# Nanobody designs against UPF0235 protein ENR54_03040

The target, UPF0235 protein ENR54_03040 from Planctomycetota (possibly one domain of it): MIELTEHREGIILRVRAQPGASRNAVLGSHGGALKISVTSPPEKGKANAAISEVLCEVLGLRHDQVVLLGGAGSRNKRFLIRGLTPAQLHAQLAVD

The starting nanobody: QVQLQESGGGLVQAGGSLRLSCAASGTDISINIVGWYRQAPGKERELVAGITRGGVEIYADSVKGRFTISRDNAKNTVYLQMNSLKPEDTAVYYCAVAPEDVRNFGSEYYYWGQGTQVTVSS

Structure prediction before any mutation:
């Protein structure tokens, strides 16, 4: 189950990152966060961009609707998602 | 016209494995959102696993670590490898392919196969 936090501009989504993986994938929840693997190397700038692209792809969003708010150098990241409700996020991310 | 034909369902004991296949025609799975959904009696149809247009895989919480989606673009075929099956995985499994203008999972405009029954006995 992912924990979503309301924000004045949208919804905060916590992400647990797995860089350097064999595939780009959304792997369900992990401790209230969405687990995302990316093939990009663990260098924080590359993994962050790849995770943003994964979110845009899965949610059908434009790049300005997905904003990294925190955790740029951490596996535990926070993203602002604009333009979707919590119900839409749960459904589209296949999480409870 | 789009046609999707599922195969590979059946009866299996808990802990077992099955591999589902979905042969598609009339649409190109390499450029469309594709996925596997399931519907158990008395429940809503739910996404099990999918692949975005850009090749990003998505897995439902209920199947993470046990199921793997894949596709063979040359054969225009989507697969679902199901391992460590549990009785709660019992459902009709549907292959789905989105129309070219759909960009997110959960659209009501997906093309659907007829479904294949998976039954997991305890």
């Amino acid at each position: 189950m992912i924990e979503l936090t309301e924000h004045r501009e949208g919804i905060i989504l916590r992400v647990r990152a797995q860089p350097g993986a064999s595939r780009n994938a959304v792997l369900g929840s992990h401790g209230g966060a969405l687990k995302i693997s990316v093939t990009s190397p663990p260098e924080k700038g590359k993994a962050n961009a790849a995770i943003s692209e994964v979110l845009c792809e899965v949610l059908g969003l434009r790049h300005d609707q997905v904003v990294l708010l925190g955790g740029a150098g951490s596996r535990n990241k926070r993203f602002l998602i604009r333009g979707l409700t919590p119900a839409q996020l749960h459904a589209q991310l296949a999480v409870d | 016209q789009v046609q999707l034909q599922e195969s590979g369902g059946g009866l299996v004991q808990a802990g077992g494995s099955l591999r589902l296949s979905c042969a598609a025609s009339g649409t190109d799975i390499s450029i469309n959102i594709v996925g596997w959904y399931r519907q158990a009696p008395g429940k809503e149809r739910e996404l099990v696993a999918g692949i975005t247009r850009g090749g990003v895989e998505i897995y439902a919480d209920s199947v993470k670590g046990r199921f793997t989606i894949s596709r063979d673009n040359a054969k225009n075929t989507v697969y679902l490898q199901m391992n460590s099956l549990k009785p709660e995985d019992t459902a009709v499994y549907y292959c789905a392919v989105a129309p070219e203008d759909v960009r997110n999972f959960g659209s009501e405009y997906y093309y659907w196969g007829q479904g294949t029954q998976v039954t997991v006995s305890s």

The site comprised a target strand from Ala25 to Ser29, the loop before it bearing Arg23, a helix carrying Val54, Glu57 and Val58, and the C-terminal stretch around Gln92 and Leu93. The binder's CDR2 paired with the strand backbone to backbone and leaned against the helix. Its framework residues Asp61 and Lys64 met the strand's far end, while CDR3 reached Gln92.

All structures here were computed, and every shift in binding reflects a model's assessment of the interface rather than a measurement. Each design was built on and compared with the template, meaning the best design up to that point. Numbering is sequential along each chain, not by an antibody scheme, and both chains have a Glu57.

## 1. R53T

The first change replaced the binder's Arg53, a CDR2 residue with no persistent target contact. With R53T, the binder likely ranked below the template, and the change was dropped. Threonine made no lasting contact either, so direct contacts did not explain the decline. The lost positive charge may have complemented the target's nearby Glu57 from a distance.

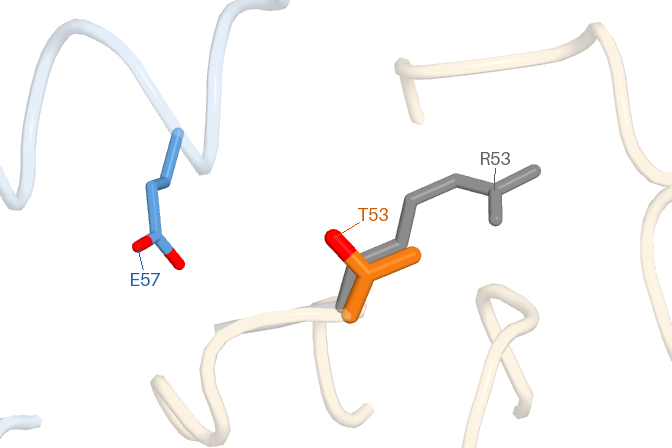
R53T beside target Glu57, with the old side chain gray, the new one orange and target residues blue. Each close-up shows one of several predicted models, with close polar atoms joined by dashes; the description keeps to bonds found in a majority of the models.

## 2. F105T

The binder's Phe105, in CDR3, only grazed the target's Val58 and Gln92. The F105T variant's affinity probably sank far below the template's. The model could no longer place the binder reliably. A small, polar, beta-branched residue may have failed to support the loop as phenylalanine did.

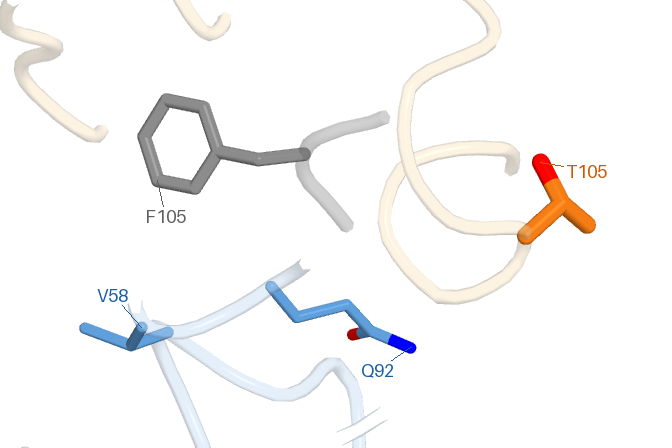
F105T laid onto the earlier design's pose, with target Val58 and Gln92.

## 3. F105M

Methionine next replaced the same lightly touching phenylalanine. F105M left the binder likely on par with the template, which was retained.

Met105 had no stable target contact, and contacts elsewhere were traded: the binder's Arg103 gained a hydrogen bond to the backbone of target Glu57, for instance, while its Asp61 lost one to Ala94. A long, flexible hydrophobic chain could apparently stand in for the ring, suggesting a role in shaping the binder itself.

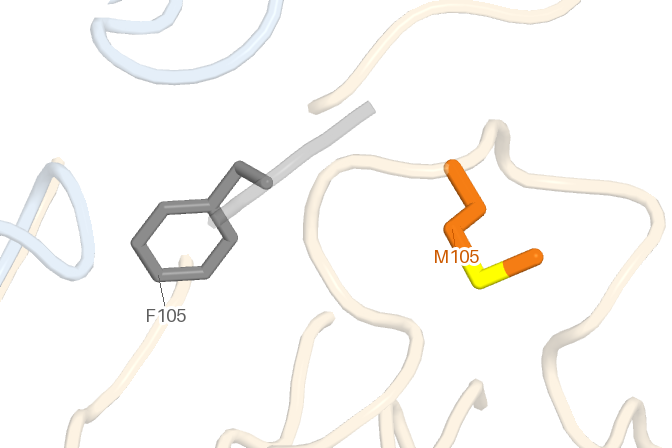
F105M with the old binder laid onto the new pose and no target residue close enough to draw.

## 4. V34S and E108R

Neither the binder's Val34 in CDR1 nor its Glu108 in CDR3 held a contact with the target. When both were changed, predicted binding got better, and this design became the template.

The new residues also stayed off the target, but the binder's Phe105 now rested against target Val58. An indirect adjustment of CDR3 was plausible, although the benefit could not be assigned to either change alone.

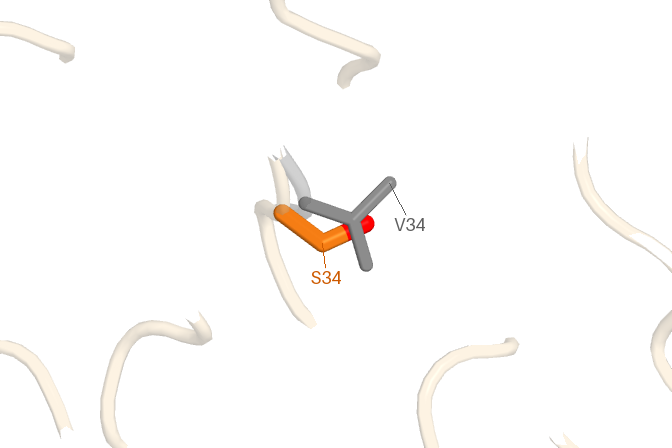
V34S, with no target residue close enough to draw.

## 5. I58F and N104Y

The binder's Ile58, in CDR2, sat against the target's Val26 and Leu93, while Asn104 in CDR3 lay on target Gln92. Introduced together, I58F and N104Y gave a predicted affinity that was severely compromised.

Both rings kept those partners, with Phe58 also reaching the target's Ala94 and Tyr104 its Leu59. The added contacts did not account for the loss. One or both rings may have been too bulky for a comfortable fit.

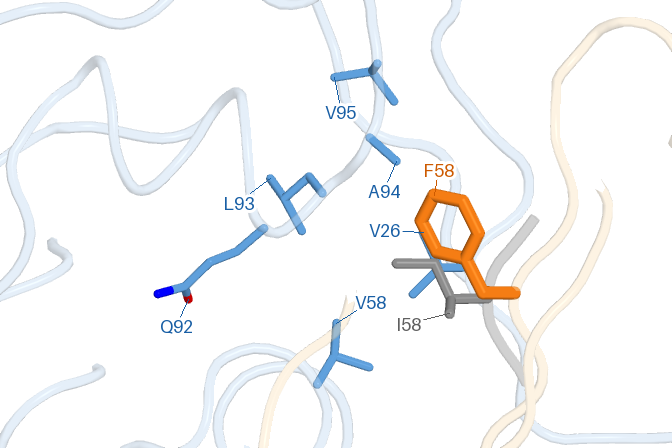
I58F among target Val26, Val58, Gln92, Leu93, Ala94 and Val95.

## 6. T52Y and E57R

In CDR2, Thr52 hydrogen-bonded to the target's Glu57 and touched its Val58. The binder's Glu57 formed a salt bridge with target Arg23 and backbone hydrogen bonds with Asn24 and Val26. With T52Y and E57R, the binder likely ranked far below the template.

No dependable binding arrangement emerged. Arginine would face a like charge in target Arg23, and tyrosine could crowd the helix, so either might have been responsible.

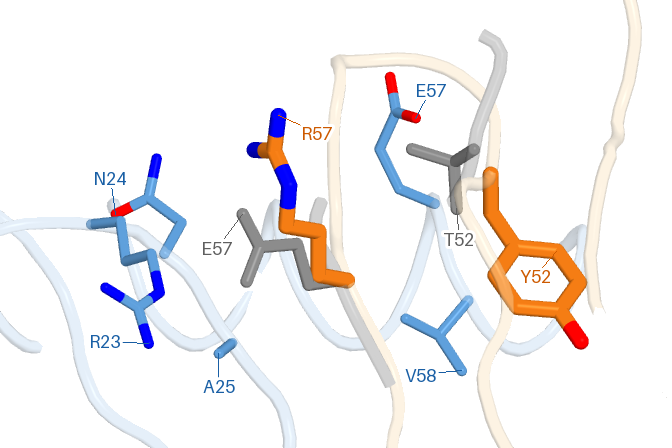
T52Y and E57R laid onto the earlier pose, with target Arg23, Asn24, Ala25, Glu57 and Val58.

## 7. Y59W and F105L

The binder's Tyr59, in CDR2, paired its backbone with target Val26 and laid its ring on Leu27, while Phe105 touched target Val58. The double variant's affinity probably fell well below the template's.

Trp59 kept the backbone pairing but lost Leu27, and Leu105 had no lasting target contact. The binder's Ile58 shifted from target Leu93 toward Val58, and its Asp61 and Lys64 each lost a contact with Ser29. This suggested a loosened interface, though the two changes could not be separated.

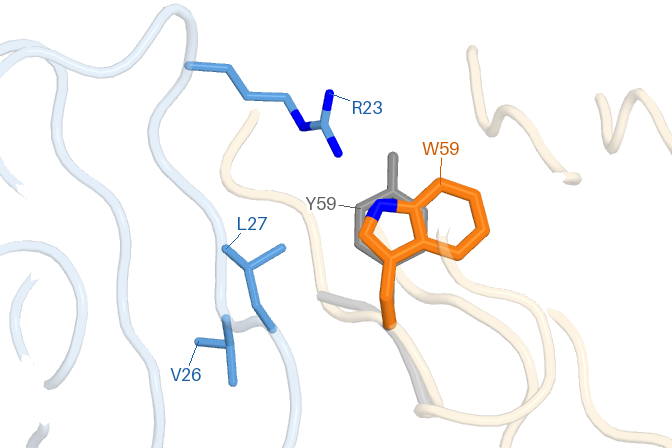
Y59W with target Arg23, Val26 and Leu27.

## 8. V56Y

The binder's Val56, in CDR2, nestled among the target's Asn24, Val54, Glu57 and Val58. V56Y likely made a much poorer binder than the template, and its placement on the target became uncertain. The recess between the target's loop and helix probably had room for a compact hydrophobic side chain but not for tyrosine.

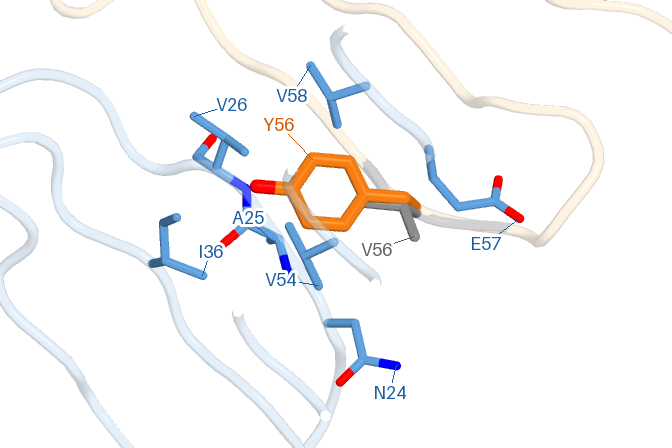
V56Y laid onto the earlier pose, with target Asn24, Ala25, Val26, Ile36, Val54, Glu57 and Val58.

## 9. G54K and F105I

The binder's Gly54, in CDR2, gave a backbone hydrogen bond to target Glu57, and Phe105 lay against target Val58. With G54K and F105I together, binding was predicted to get worse.

Lys54 formed salt bridges with the target's Glu53 and Glu57 in place of that hydrogen bond, and Ile105 bonded backbone to backbone with Val58. Meanwhile, framework Leu47 and Asp61 stopped pressing on target Ala94 and Ser29, respectively. The new salt bridges apparently did not offset the pair's costs, which may have included the loss of glycine's flexibility or phenylalanine's shape.

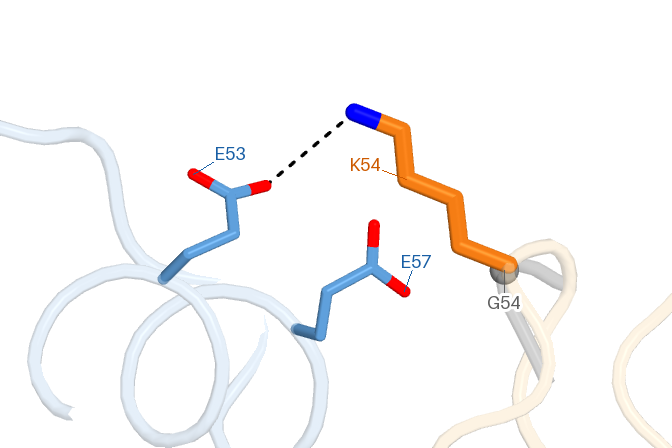
G54K with target Glu53 and Glu57.

## 10. T52D and F105N

Both old residues met the target helix, the binder's Thr52 at Glu57 and Val58 and its Phe105 at Val58. Introducing T52D and F105N sharply reduced the expected affinity.

The model found no convincing complex. Aspartate would put a negative charge beside target Glu57, and asparagine would remove hydrophobic bulk from CDR3. Either could have been damaging.

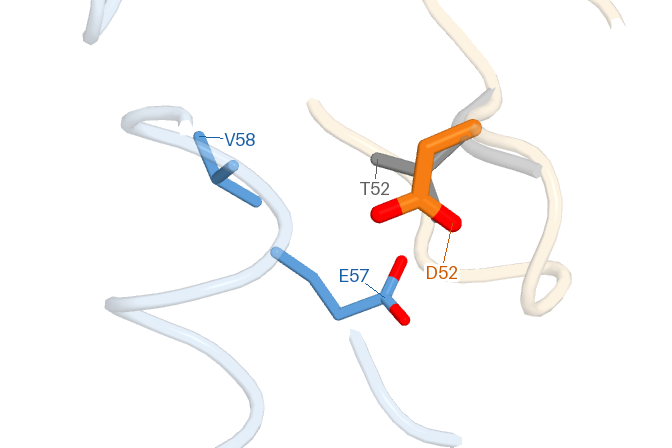
T52D laid onto the earlier pose, with target Glu57 and Val58.

## 11. V56F and F105S

This design changed the binder's Val56, in its recess by target Asn24 and the helix, and Phe105, next to target Val58. With V56F and F105S, the binder likely ranked far beneath the template.

Its position was again unresolved. Each change resembled one that had fared badly alone, a ring at 56 and a small polar residue at 105, so both were plausible causes.

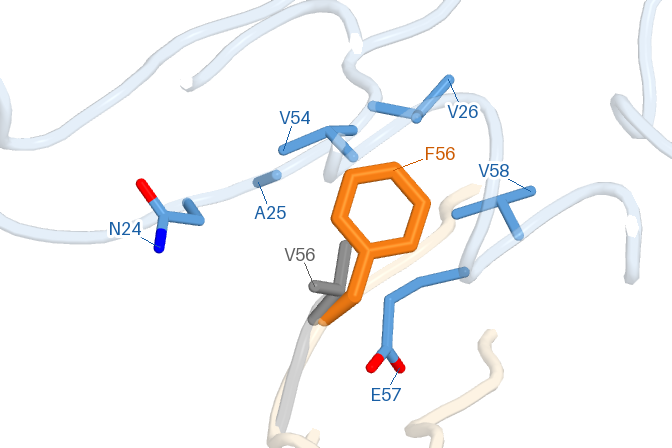
V56F laid onto the earlier pose, with target Asn24, Ala25, Val26, Val54, Glu57 and Val58.

## 12. Y59P

Here the binder's Tyr59, bonded to the backbone of target Val26 and touching Leu27, was changed alone. The Y59P variant's affinity probably dropped far below the template's, and no reliable docking remained. Proline lacks an amide hydrogen and constrains the backbone, so it likely disrupted the strand pairing as well as removing the ring from Leu27.

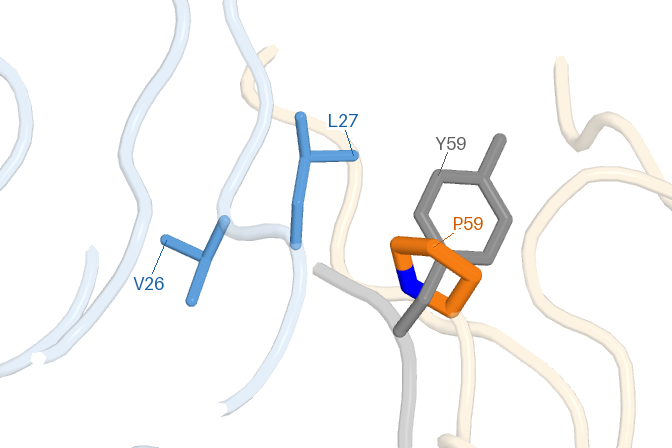
Y59P with target Val26 and Leu27.

## 13. E57R and I58S

The binder's Glu57 held the salt bridge to target Arg23 and paired with the strand, while Ile58 covered target Val26 and Leu93. E57R with I58S likely produced a far poorer binder than the template.

The model could not settle on a complex. Charge repulsion at 57 and lost hydrophobic burial at 58 were both reasonable explanations, and this design did not distinguish them.

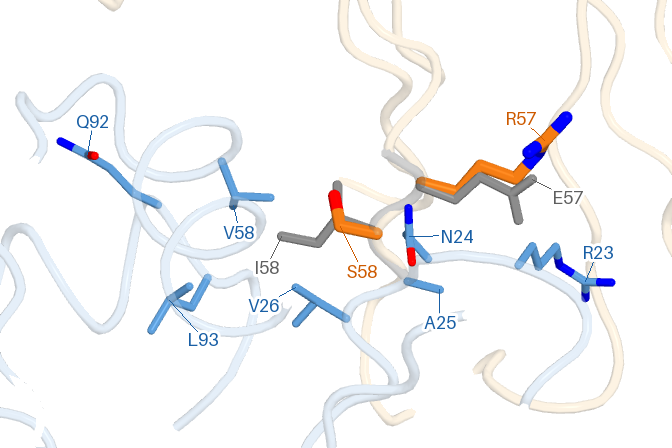
E57R and I58S laid onto the earlier pose, with target Arg23, Asn24, Ala25, Val26, Val58, Gln92 and Leu93.

## 14. E57M

The binder's Glu57, the partner of target Arg23, was next exchanged for an uncharged residue of similar length. When it came to E57M, predicted binding got much worse.

Methionine still touched Arg23 and kept the backbone bonds to target Asn24 and Val26, but the salt bridge was gone. This pointed to the negative charge as the important feature, consistent with both designs containing E57R.

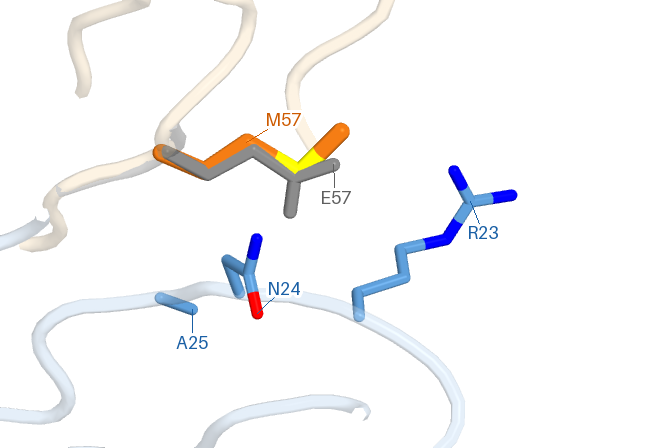
E57M with target Arg23, Asn24 and Ala25.

## 15. I58L

The binder's Ile58, against target Val26 and Leu93, was changed to its isomer. Introduced into the binder, I58L gave an improved predicted affinity, and the design became the template.

Leucine touched the same residues, so no new partner explained the gain. Moving the branch one carbon outward may have fitted this hydrophobic patch better, without phenylalanine's bulk or serine's polarity.

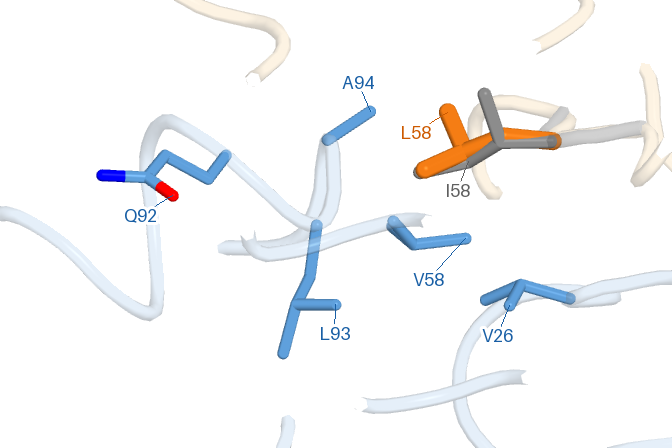
I58L among target Val26, Val58, Gln92, Leu93 and Ala94.

## 16. F105W

The binder's Phe105, still resting on target Val58, was enlarged to tryptophan. With F105W, the binder likely ranked far lower than the template.

Trp105 hydrogen-bonded to the backbone of Val58 and lay on target Gln92, which the binder's Asn104 no longer touched. Binder Arg103 and Glu57 gained contacts with target Gly60 and Arg23, respectively. The larger ring may have pushed CDR3 into a less favorable arrangement despite these additions.

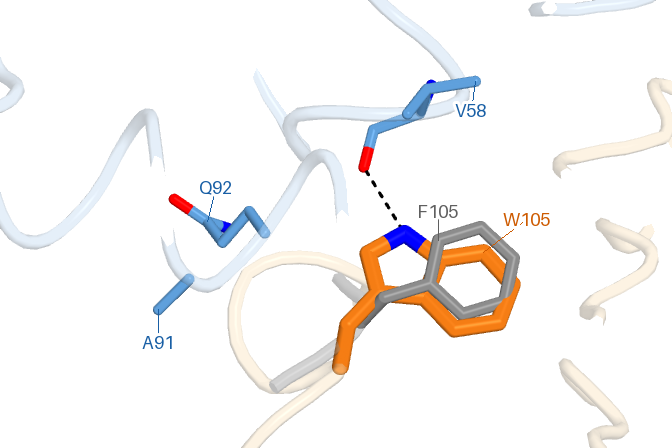
F105W with target Val58, Ala91 and Gln92.

## 17. S107A

The binder's Ser107, in CDR3, had no regular contact with the target. The S107A variant's affinity probably stayed level with the template's, and the change was not kept.

Alanine also stayed clear of the target, suggesting that the hydroxyl mattered little. Binder Arg103 gained a backbone bond with target Gly60, Asn104 reached Leu59, and Glu57 leaned on Arg23, all without evident benefit.

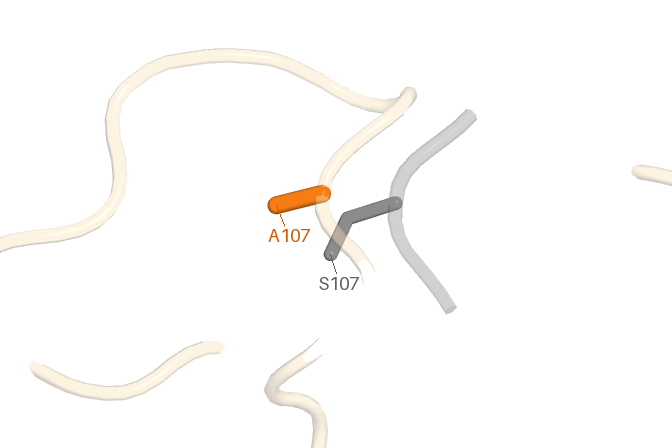
S107A, with no target residue close enough to draw.

## 18. I33L

The binder's Ile33, in CDR1, made no sustained contact with the target. I33L likely gave a better binder than the template and was carried forward.

Leu33 also remained off the interface. The binder's Glu57 gained side-chain contact with target Arg23, but it had done so in the previous two designs without an improvement. The contacts thus left the gain unexplained, though better packing within the binder was possible.

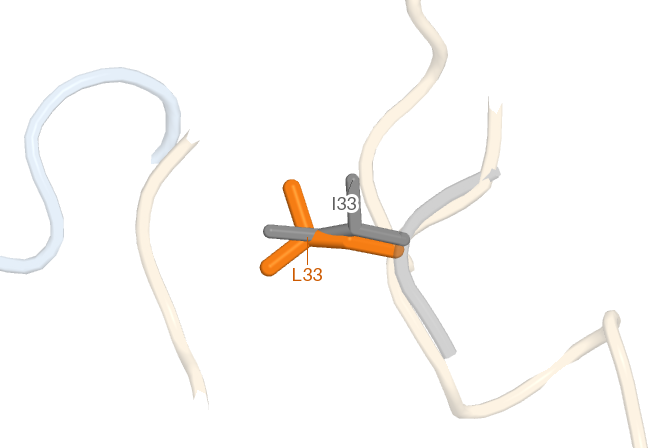
I33L, with no target residue close enough to draw.

## 19. F105I

Isoleucine replaced the binder's Phe105, the neighbor of target Val58, this time as a single change. With F105I, binding was predicted to get far worse, and the template stood.

Ile105 still touched Val58, so hydrophobic contact there was apparently not enough. Branching near the backbone, shared with threonine, may have suited the loop poorly. Design 9 had declined less with this change, but its different template and accompanying G54K prevented a clean comparison.

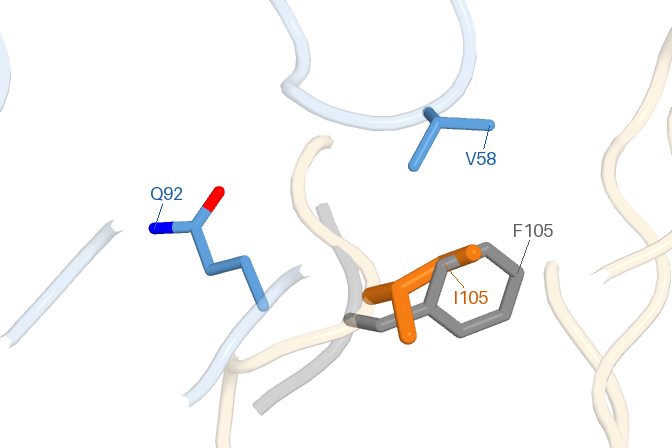
F105I with target Val58 and Gln92.

## The best design and what the target favors

The best design was design 18: QVQLQESGGGLVQAGGSLRLSCAASGTDISINLSGWYRQAPGKERELVAGITRGGVELYADSVKGRFTISRDNAKNTVYLQMNSLKPEDTAVYYCAVAPEDVRNFGSRYYYWGQGTQVTVSS

It carried I33L, V34S, I58L and E108R, and was predicted to bind far better than the start, with a confidently modelled interface. Of the changed residues, only Leu58 touched the target, meeting Val26, Val58 and Leu93.

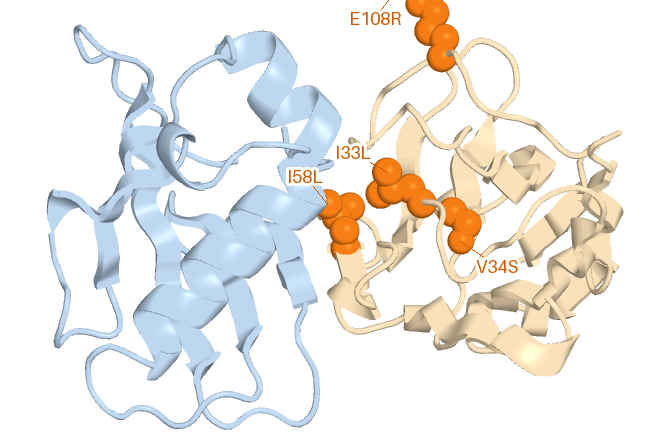
The final complex, with the target pale blue, the binder pale orange and side chains that differ from the start as orange spheres.

The predictions favored a binder whose CDR2 paired with the target strand through positions 57 and 59. They preferred glutamate at 57 opposite target Arg23, leucine at 58 on the hydrophobic patch, tyrosine at 59 over target Leu27, and compact valine at 56. Thr52 and Gly54 served target Glu57 with hydrogen bonds and Asn104 met Gln92, though none was changed alone. Framework Leu47, Asp61 and Lys64 completed the interface but went untested, as did the like-charge approach of Asp61 to target Asp96.

In CDR3, the predictions favored phenylalanine at 105, with methionine the only replacement that held level. They argued against smaller polar, beta-branched or larger residues there, and against rings at 56, proline at 59, or losing the negative charge at 57 or Arg53. Extra contacts alone were a poor guide: the favored designs kept the CDR2 contacts, refined the fit at 58 and adjusted residues just off the interface.